# Side-chain changes in a minibinder against a Fusibacter Spo0A homolog

The starting design was a 63-residue minibinder set against the stage 0 sporulation protein A homolog from Fusibacter, possibly a single domain of it. All structures and effects on binding were computed, and none was measured.

Target: MCINKKILIVDDESQIVGALKREIDWLKLPIEVTTTINPMYAMDLIEQNDFSMVICDQRMPSISGVEIIRFCKKRKPYIIRVLMSAHDDTDLLVHNFNQQNIDYFISKPWFRKDVHQIINRMLDNTL

Starting design: GKKMLIIFLRIKSKEAEEFVAKLIKKLKNKKKVKAEIEKTENEDGDVNVVITLYDDDDEEEEQ

Co-folded model of the target and the binder:
């Protein structure tokens, strides 16, 4: 098993996945970041790899972020599940809290420090 | 374990209070859900709101 933690970022907007990857890479922590703009490919990646965290945008063509997150929870429940959305939908938040679908939610746009906190929490949970 | 969700928001100052109030209102229909809220003003005029939601089954009953 690699000692690096692996993170998958799923968003159909290339600028978003690029920005998040750069922010995480900037921390210079033992983390490998994989990005995809194709949500169907994201499900293959989750099956084939040992990710510690998945960050997924809610609104994408064909498959919603919640659908990918539910797939992730069913197949590999140990993965930390993060949902991102530009749309502030309190019903979405309440539903996903009640169903225990997600561990974190991040709005779009976001503060860099909030991404850093989620990453640090991932690293700290091994203690 | 307990349910937990941490919500990280970057939101306009004028929208922050309404969003938080709406979320809390929807959660108060469930007696055992608690919310911890942190607000921080930033230099760019946006507000950082961090909300921790958790289900506290160990809450003391008052008589």
């Amino acid at each position: 098993m690699c000692i690096n933690k692996k993170i998958l970022i799923v968003d159909d907007e290339s600028q978003i996945v690029g920005a998040l990857k750069r922010e995480i890479d900037w921390l210079k922590l033992p983390i490998e970041v994989t990005t995809t703009i194709n949500p169907m490919y994201a499900m293959d990646l989750i099956e084939q790899n040992d990710f510690s965290m998945v960050i997924c945008d809610q609104r994408m063509p064909s498959i919603s972020g919640v659908e990918i997150i539910r797939f992730c929870k069913k197949r590999k429940p140990y993965i930390i599940r993060v949902l991102m959305s530009a749309h502030d939908d309190t019903d979405l938040l309440v539903h996903n809290f009640n169903q225990q679908n997600i561990d974190y939610f991040i709005s779009k746009p976001w503060f860099r420090k909030d991404v850093h906190q989620i990453i640090n929490r991932m690293l700290d949970n091994t203690l | 374990g307990k349910k937990m969700l941490i919500i990280f928001l970057r939101i306009k100052s004028k929208e922050a209070e309404e969003f938080v109030a709406k979320l809390i209102k929807k959660l108060k229909n469930k007696k055992k859900v608690k919310a911890e809220i942190e607000k921080t003003e930033n230099e760019d005029g946006d507000v950082n709101v961090v909300i921790t939601l958790y289900d506290d089954d160990d809450e003391e009953e008052e008589q």

The binder's first strand paired with the target's Tyr104–Ser107 strand through backbone hydrogen bonds. On one side, the binder's helix lay against the target helix bearing Thr90, Val94 and Phe97. On the other, its second and third strands reached target Phe111. Each step modified the parent, meaning the best design up to that point.

Step 1. K2L, F8Y and D46T together ranked worse. In the first strand, Tyr8 kept the backbone pairing of Phe8 but lost its packing against target Tyr104, and binder Asn48 let go of target Lys113. Positions 2 and 46 had little or no target contact before or after. No single change could be blamed.

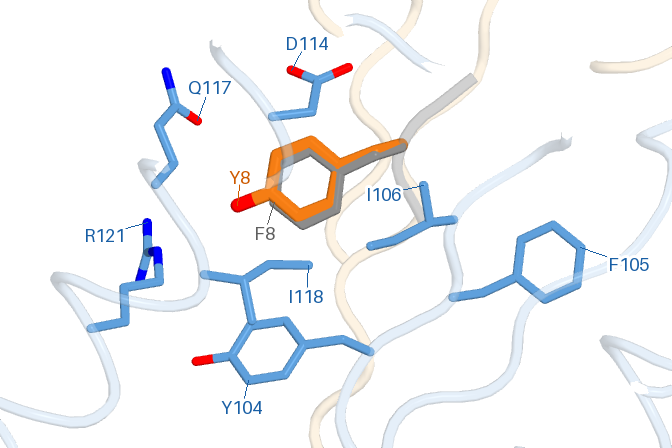
F8Y beside target Tyr104, Asp114 and Gln117, with the old side chain gray, the new one orange and target residues blue. Each close-up shows one of several predicted models, with close polar atoms joined by dashes; some don't hold up in repeat predictions, and the text doesn't count them.

Step 2. L27E, in the helix, was predicted to destabilize the complex. Glu27 still lay against target Val94, but binder Lys26 lost its hydrogen bond to target Thr90. A carboxylate probably paid a price for shedding water at this nonpolar surface.

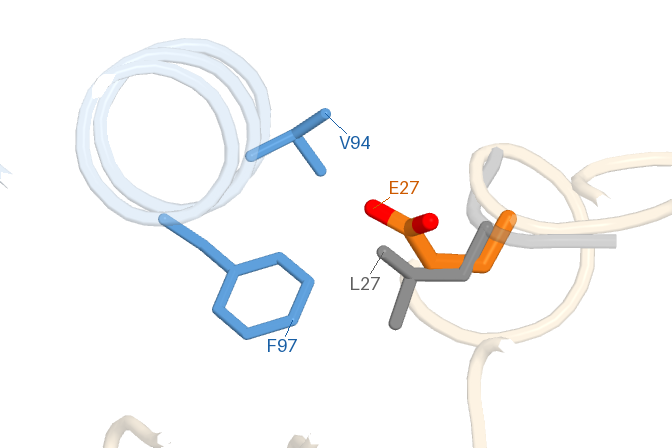
L27E beside target Val94 and Phe97.

Step 3. The first-strand change L5W was expected to hurt. Leu5 had fitted against target Phe97, Ile102, Asp103 and Tyr104. Tryptophan reached target Gln100 but gave up Ile102 and Tyr104, and binder Lys3 lost contacts nearby, suggesting that the ring was too bulky.

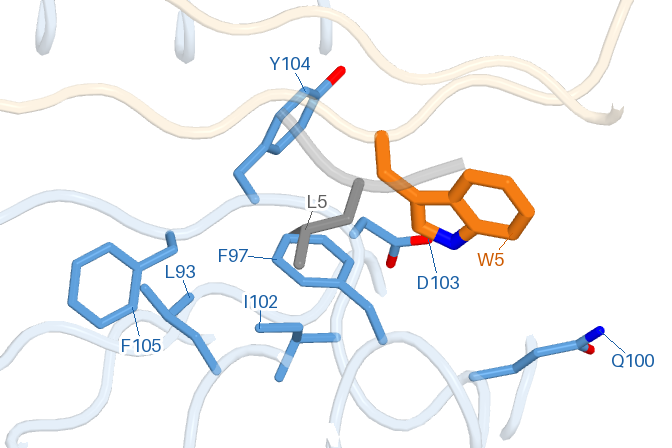
L5W among target Phe97, Gln100, Ile102 and Tyr104.

Step 4. With I6L, K22R and D44P, the design ranked far worse. Leu6 kept its side-chain contacts but lost the backbone hydrogen bond to target Asp103. Helix position 22 left target Thr90, and loop position 44 lost a glancing contact with target Phe111. Weaker strand pairing or a loop strained by proline may have contributed.

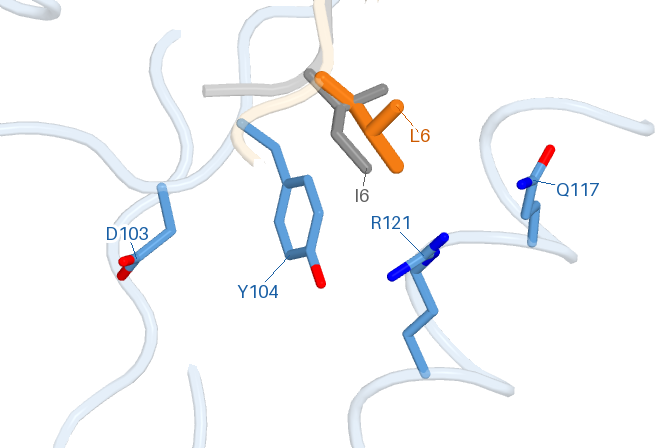
I6L near target Asp103, Tyr104 and Arg121.

Step 5. F8D was predicted to destabilize the complex severely. No reliable pose emerged, so the new contacts could not be read. Phe8 had rested against target Tyr104, Asp114, Gln117 and Ile118, and aspartate presumably removed that packing while bringing a like charge near Asp114.

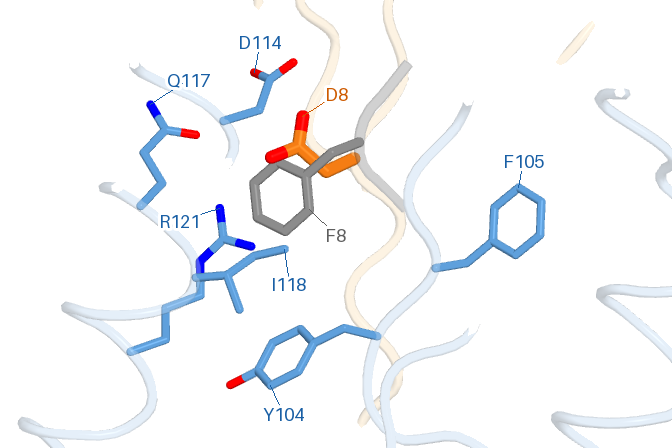
F8D with target Tyr104, Asp114 and Ile118.

Step 6. Combining F8Y, K26Y and L53A was expected to hurt. Tyr8 preserved the contacts of Phe8. In the helix, Tyr26 traded a hydrogen bond to target Thr90 and a salt bridge to Asp91 for contacts with Val94 and Asn98, while third-strand Ala53 offered target Phe97 a smaller side chain. Either could have been costly.

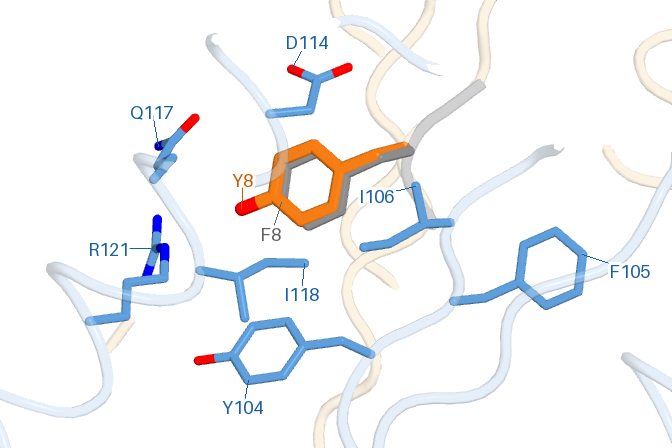
F8Y near target Tyr104, Gln117 and Ile118.

Step 7. F8Y alone ranked level with the parent and was not kept. The ring retained its packing and added a hydrogen bond to target Arg121. This suggested that the losses in steps 1 and 6 depended on the accompanying changes.

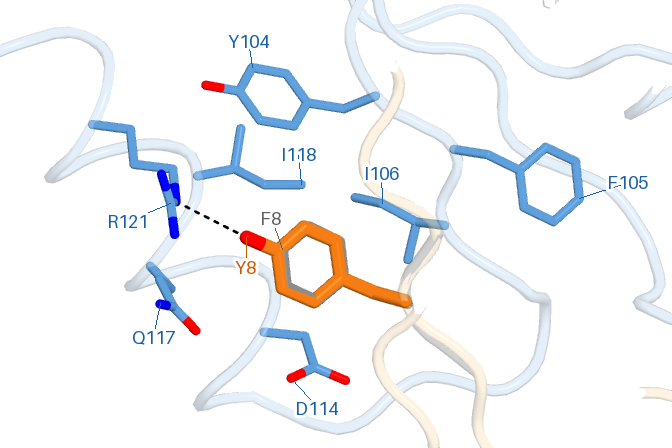
F8Y with target Tyr104, Ile118 and Arg121.

Step 8. M4Q, I6V and K26Q left the ranking essentially unchanged. Position 4 stayed peripheral, and Val6, β-branched like isoleucine, kept the strand pairing while losing target Arg121. Gln26 gave up the salt bridge but hydrogen-bonded to target Thr90 and Asp91, so a neutral polar group may suffice there.

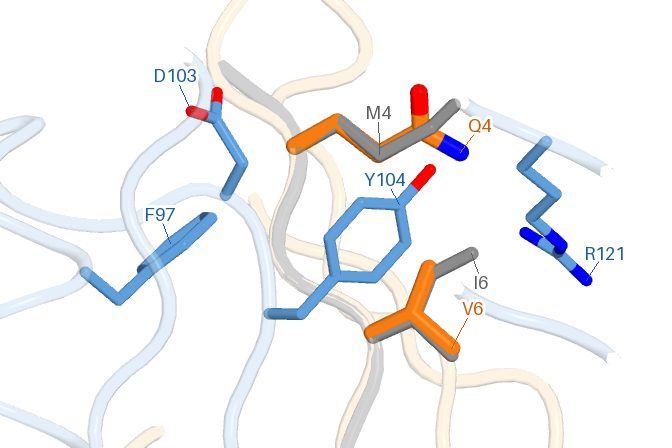
I6V and M4Q near target Phe97, Asp103, Tyr104 and Arg121.

Step 9. L5F, L9N and R10D, all in the first strand, ranked worse. The pose shifted, with Phe5 taking over the pairing to target Asp103 and Phe105 formerly made by binder Ile6. Position 9 moved from target Phe105 toward Phe111, and Asp10 lacked the hydrogen bonds that Arg10 had made to target Ser107 and Trp110. The strand appeared to have slipped out of register.

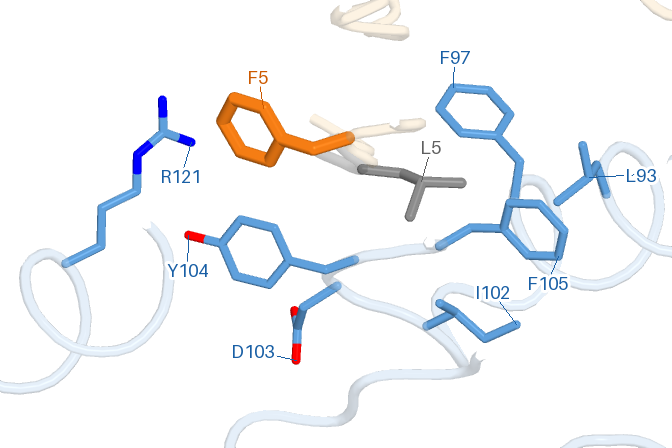
L5F with target Phe97, Asp103, Tyr104 and Phe105.

Step 10. L5Y was predicted to destabilize the complex. Tyr5 held on to target Phe97 and Ile102 but lost Asp103 and Tyr104. Like tryptophan, it seemed to fit less well than leucine, and the starting design remained the parent.

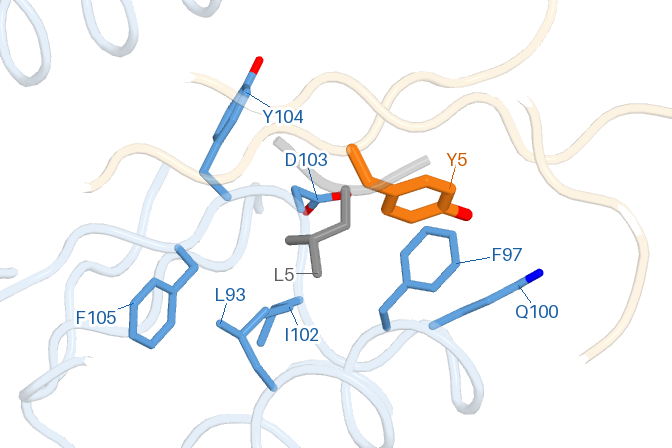
L5Y among target Phe97, Ile102, Asp103 and Tyr104.

Step 11. K30V, in the helix, was predicted to stabilize the complex and was carried forward. Lys30 had touched only target Asn98, whereas valine also reached Val94 and Phe97. A compact nonpolar side chain probably covered this hydrophobic patch better. Binder Lys3 meanwhile moved from target Phe97 to the vicinity of Arg121, a like charge.

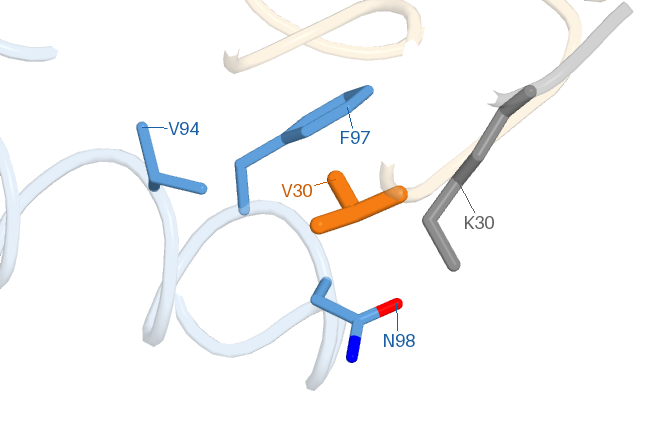
K30V beside target Val94, Phe97 and Asn98, with the old binder laid onto the new pose.

Step 12. V47D, in the third strand, made no appreciable difference to the ranking and was set aside. Both side chains only grazed target Phe111, which may explain why the charge was tolerated.

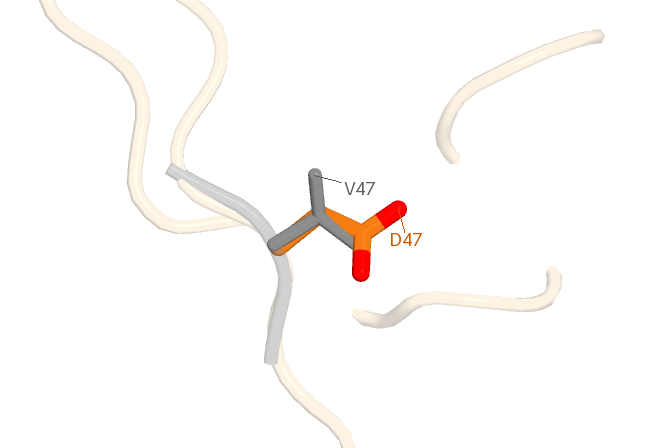
V47D, with no target residue close enough to be drawn.

Step 13. K3I, F8Y and F19H together ranked better and gave the new parent. Ile3 removed the loop's positive charge near target Arg121, and Tyr8 added a hydrogen bond to target Gln117. In the helix, His19 kept the packing against target His87 and Asp88 and added a hydrogen bond to the His87 backbone. Each was a plausible gain, but none was isolated on this parent, and F8Y alone had earlier been neutral.

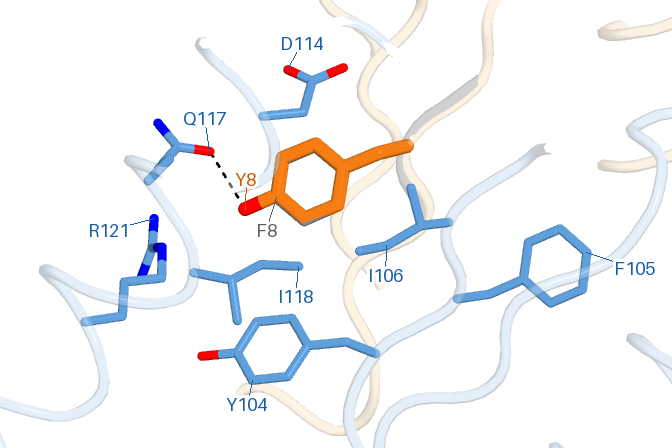
F8Y among target Tyr104, Ile106, Gln117 and Ile118.

Step 14. M4L, N42M and N48R were expected neither to help nor to hurt. Leu4 and second-strand Met42 kept their predecessors' contacts with target Phe97 and Phe111, respectively. Third-strand Arg48 gained a salt bridge to target Asp114 but sat near the like charge of Lys113, and binder Lys31 lost its hold on target Asn98.

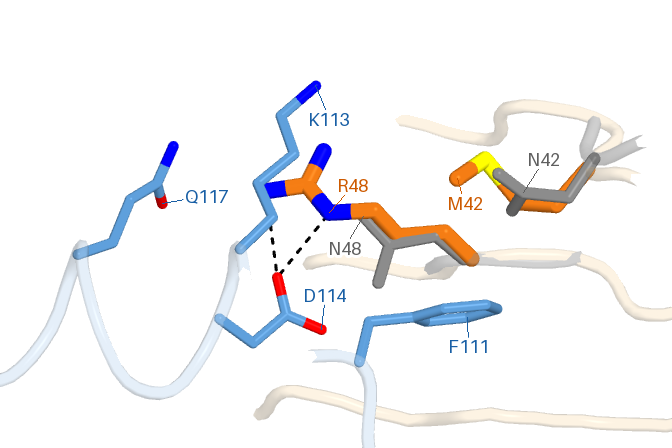
N48R and N42M near target Phe111, Lys113 and Asp114.

Step 15. A design carrying M4L, V20T and E59D ranked about the same as the parent. Leucine replaced methionine against target Phe97, while helix position 20 and loop position 59 remained without lasting target contact.

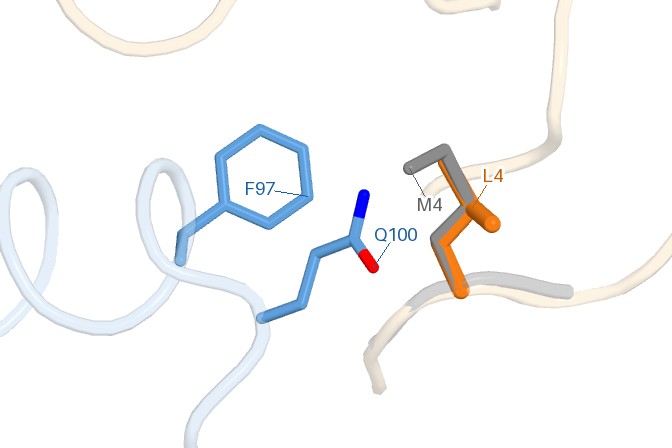
M4L beside target Phe97 and Gln100.

Step 16. N48R alone was predicted to be neutral. Asn48 had hydrogen-bonded to target Lys113 and Asp114, whereas arginine formed a salt bridge to Asp114 and a hydrogen bond to Gln117. One polar network apparently replaced another of similar worth, and the parent was retained.

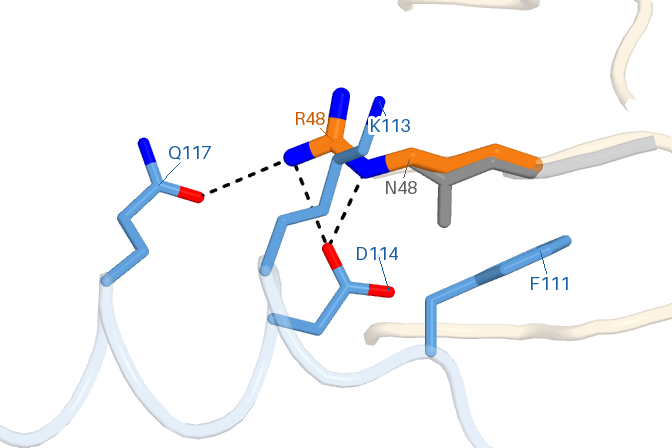
N48R with target Lys113, Asp114 and Gln117.

Step 17. N48R with L53V and D58G was expected to hurt. Arg48 behaved as in step 14, Val53 still met target Phe97, and loop position 58 stayed off the interface. However, binder Val30 lost target Val94 and Asn98. Since N48R alone was neutral, the smaller residue at 53 or the flexible glycine may have unsettled the helix.

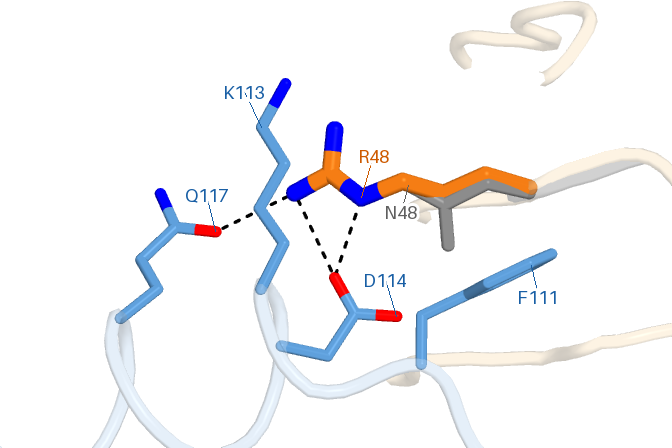
N48R near target Phe111, Lys113 and Asp114.

Step 18. L5A, Y8W and E15N ranked far worse. Ala5 kept only target Phe97, losing Ile102, Asp103 and Tyr104. Trp8 retained the ring's packing and added a hydrogen bond to target Asp114, but binder Arg10 lost target Trp110. Helix position 15 gave up a faint contact with target His87. Lost packing at position 5 was a likely contributor, though it was not tested alone.

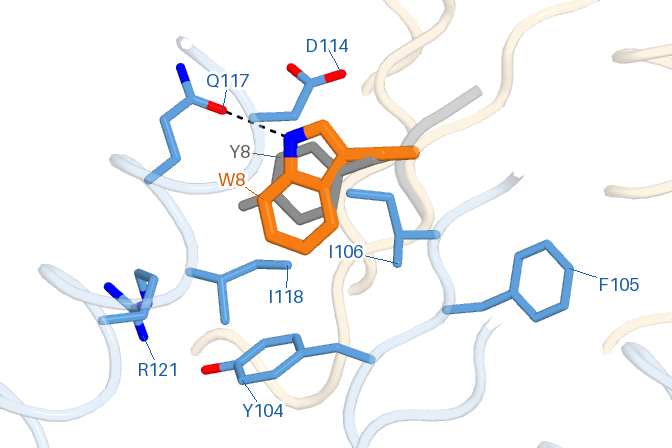
Y8W among target Tyr104, Asp114, Gln117 and Ile118.

The best design was the parent established in step 13, carrying K3I, F8Y, F19H and K30V. It ranked better than the start, and its interface was predicted with confidence.

Final design: GKIMLIIYLRIKSKEAEEHVAKLIKKLKNVKKVKAEIEKTENEDGDVNVVITLYDDDDEEEEQ

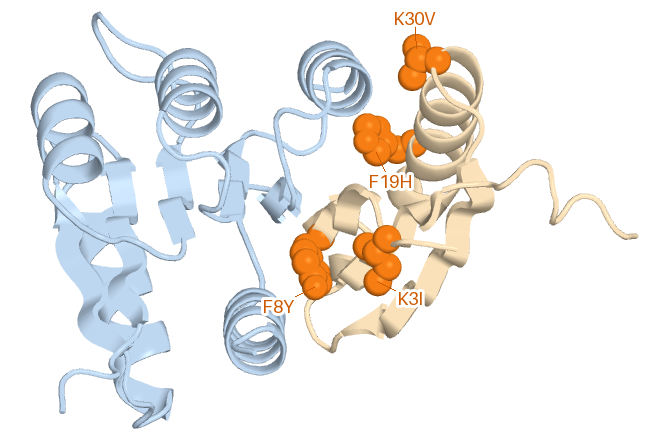
The final complex, with the target pale blue, the binder pale orange and side chains that differ from the start as orange spheres.

The predictions favored a binder strand paired in register with target Asp103, Phe105 and Ser107 through positions 6, 8 and 10. Along it, they favored leucine at 5 against target Phe97 and Ile102, β-branched isoleucine or valine at 6, and phenylalanine or tyrosine at 8 against target Tyr104 and Ile118, with Arg10 retained along the target's Pro109–Phe111 loop. In the binder helix, nonpolar Leu27 and Val30 suited target Val94 and Phe97. Polar groups fitted the edges: lysine or glutamine at 26, and asparagine or arginine at 48. Ile3 and His19 were supported only jointly with Tyr8.

The predictions argued against acidic residues at binder positions 8 and 27 and aromatic rings at 5. Smaller side chains at 5 or 53 also appeared only in designs that ranked worse, although always alongside other changes.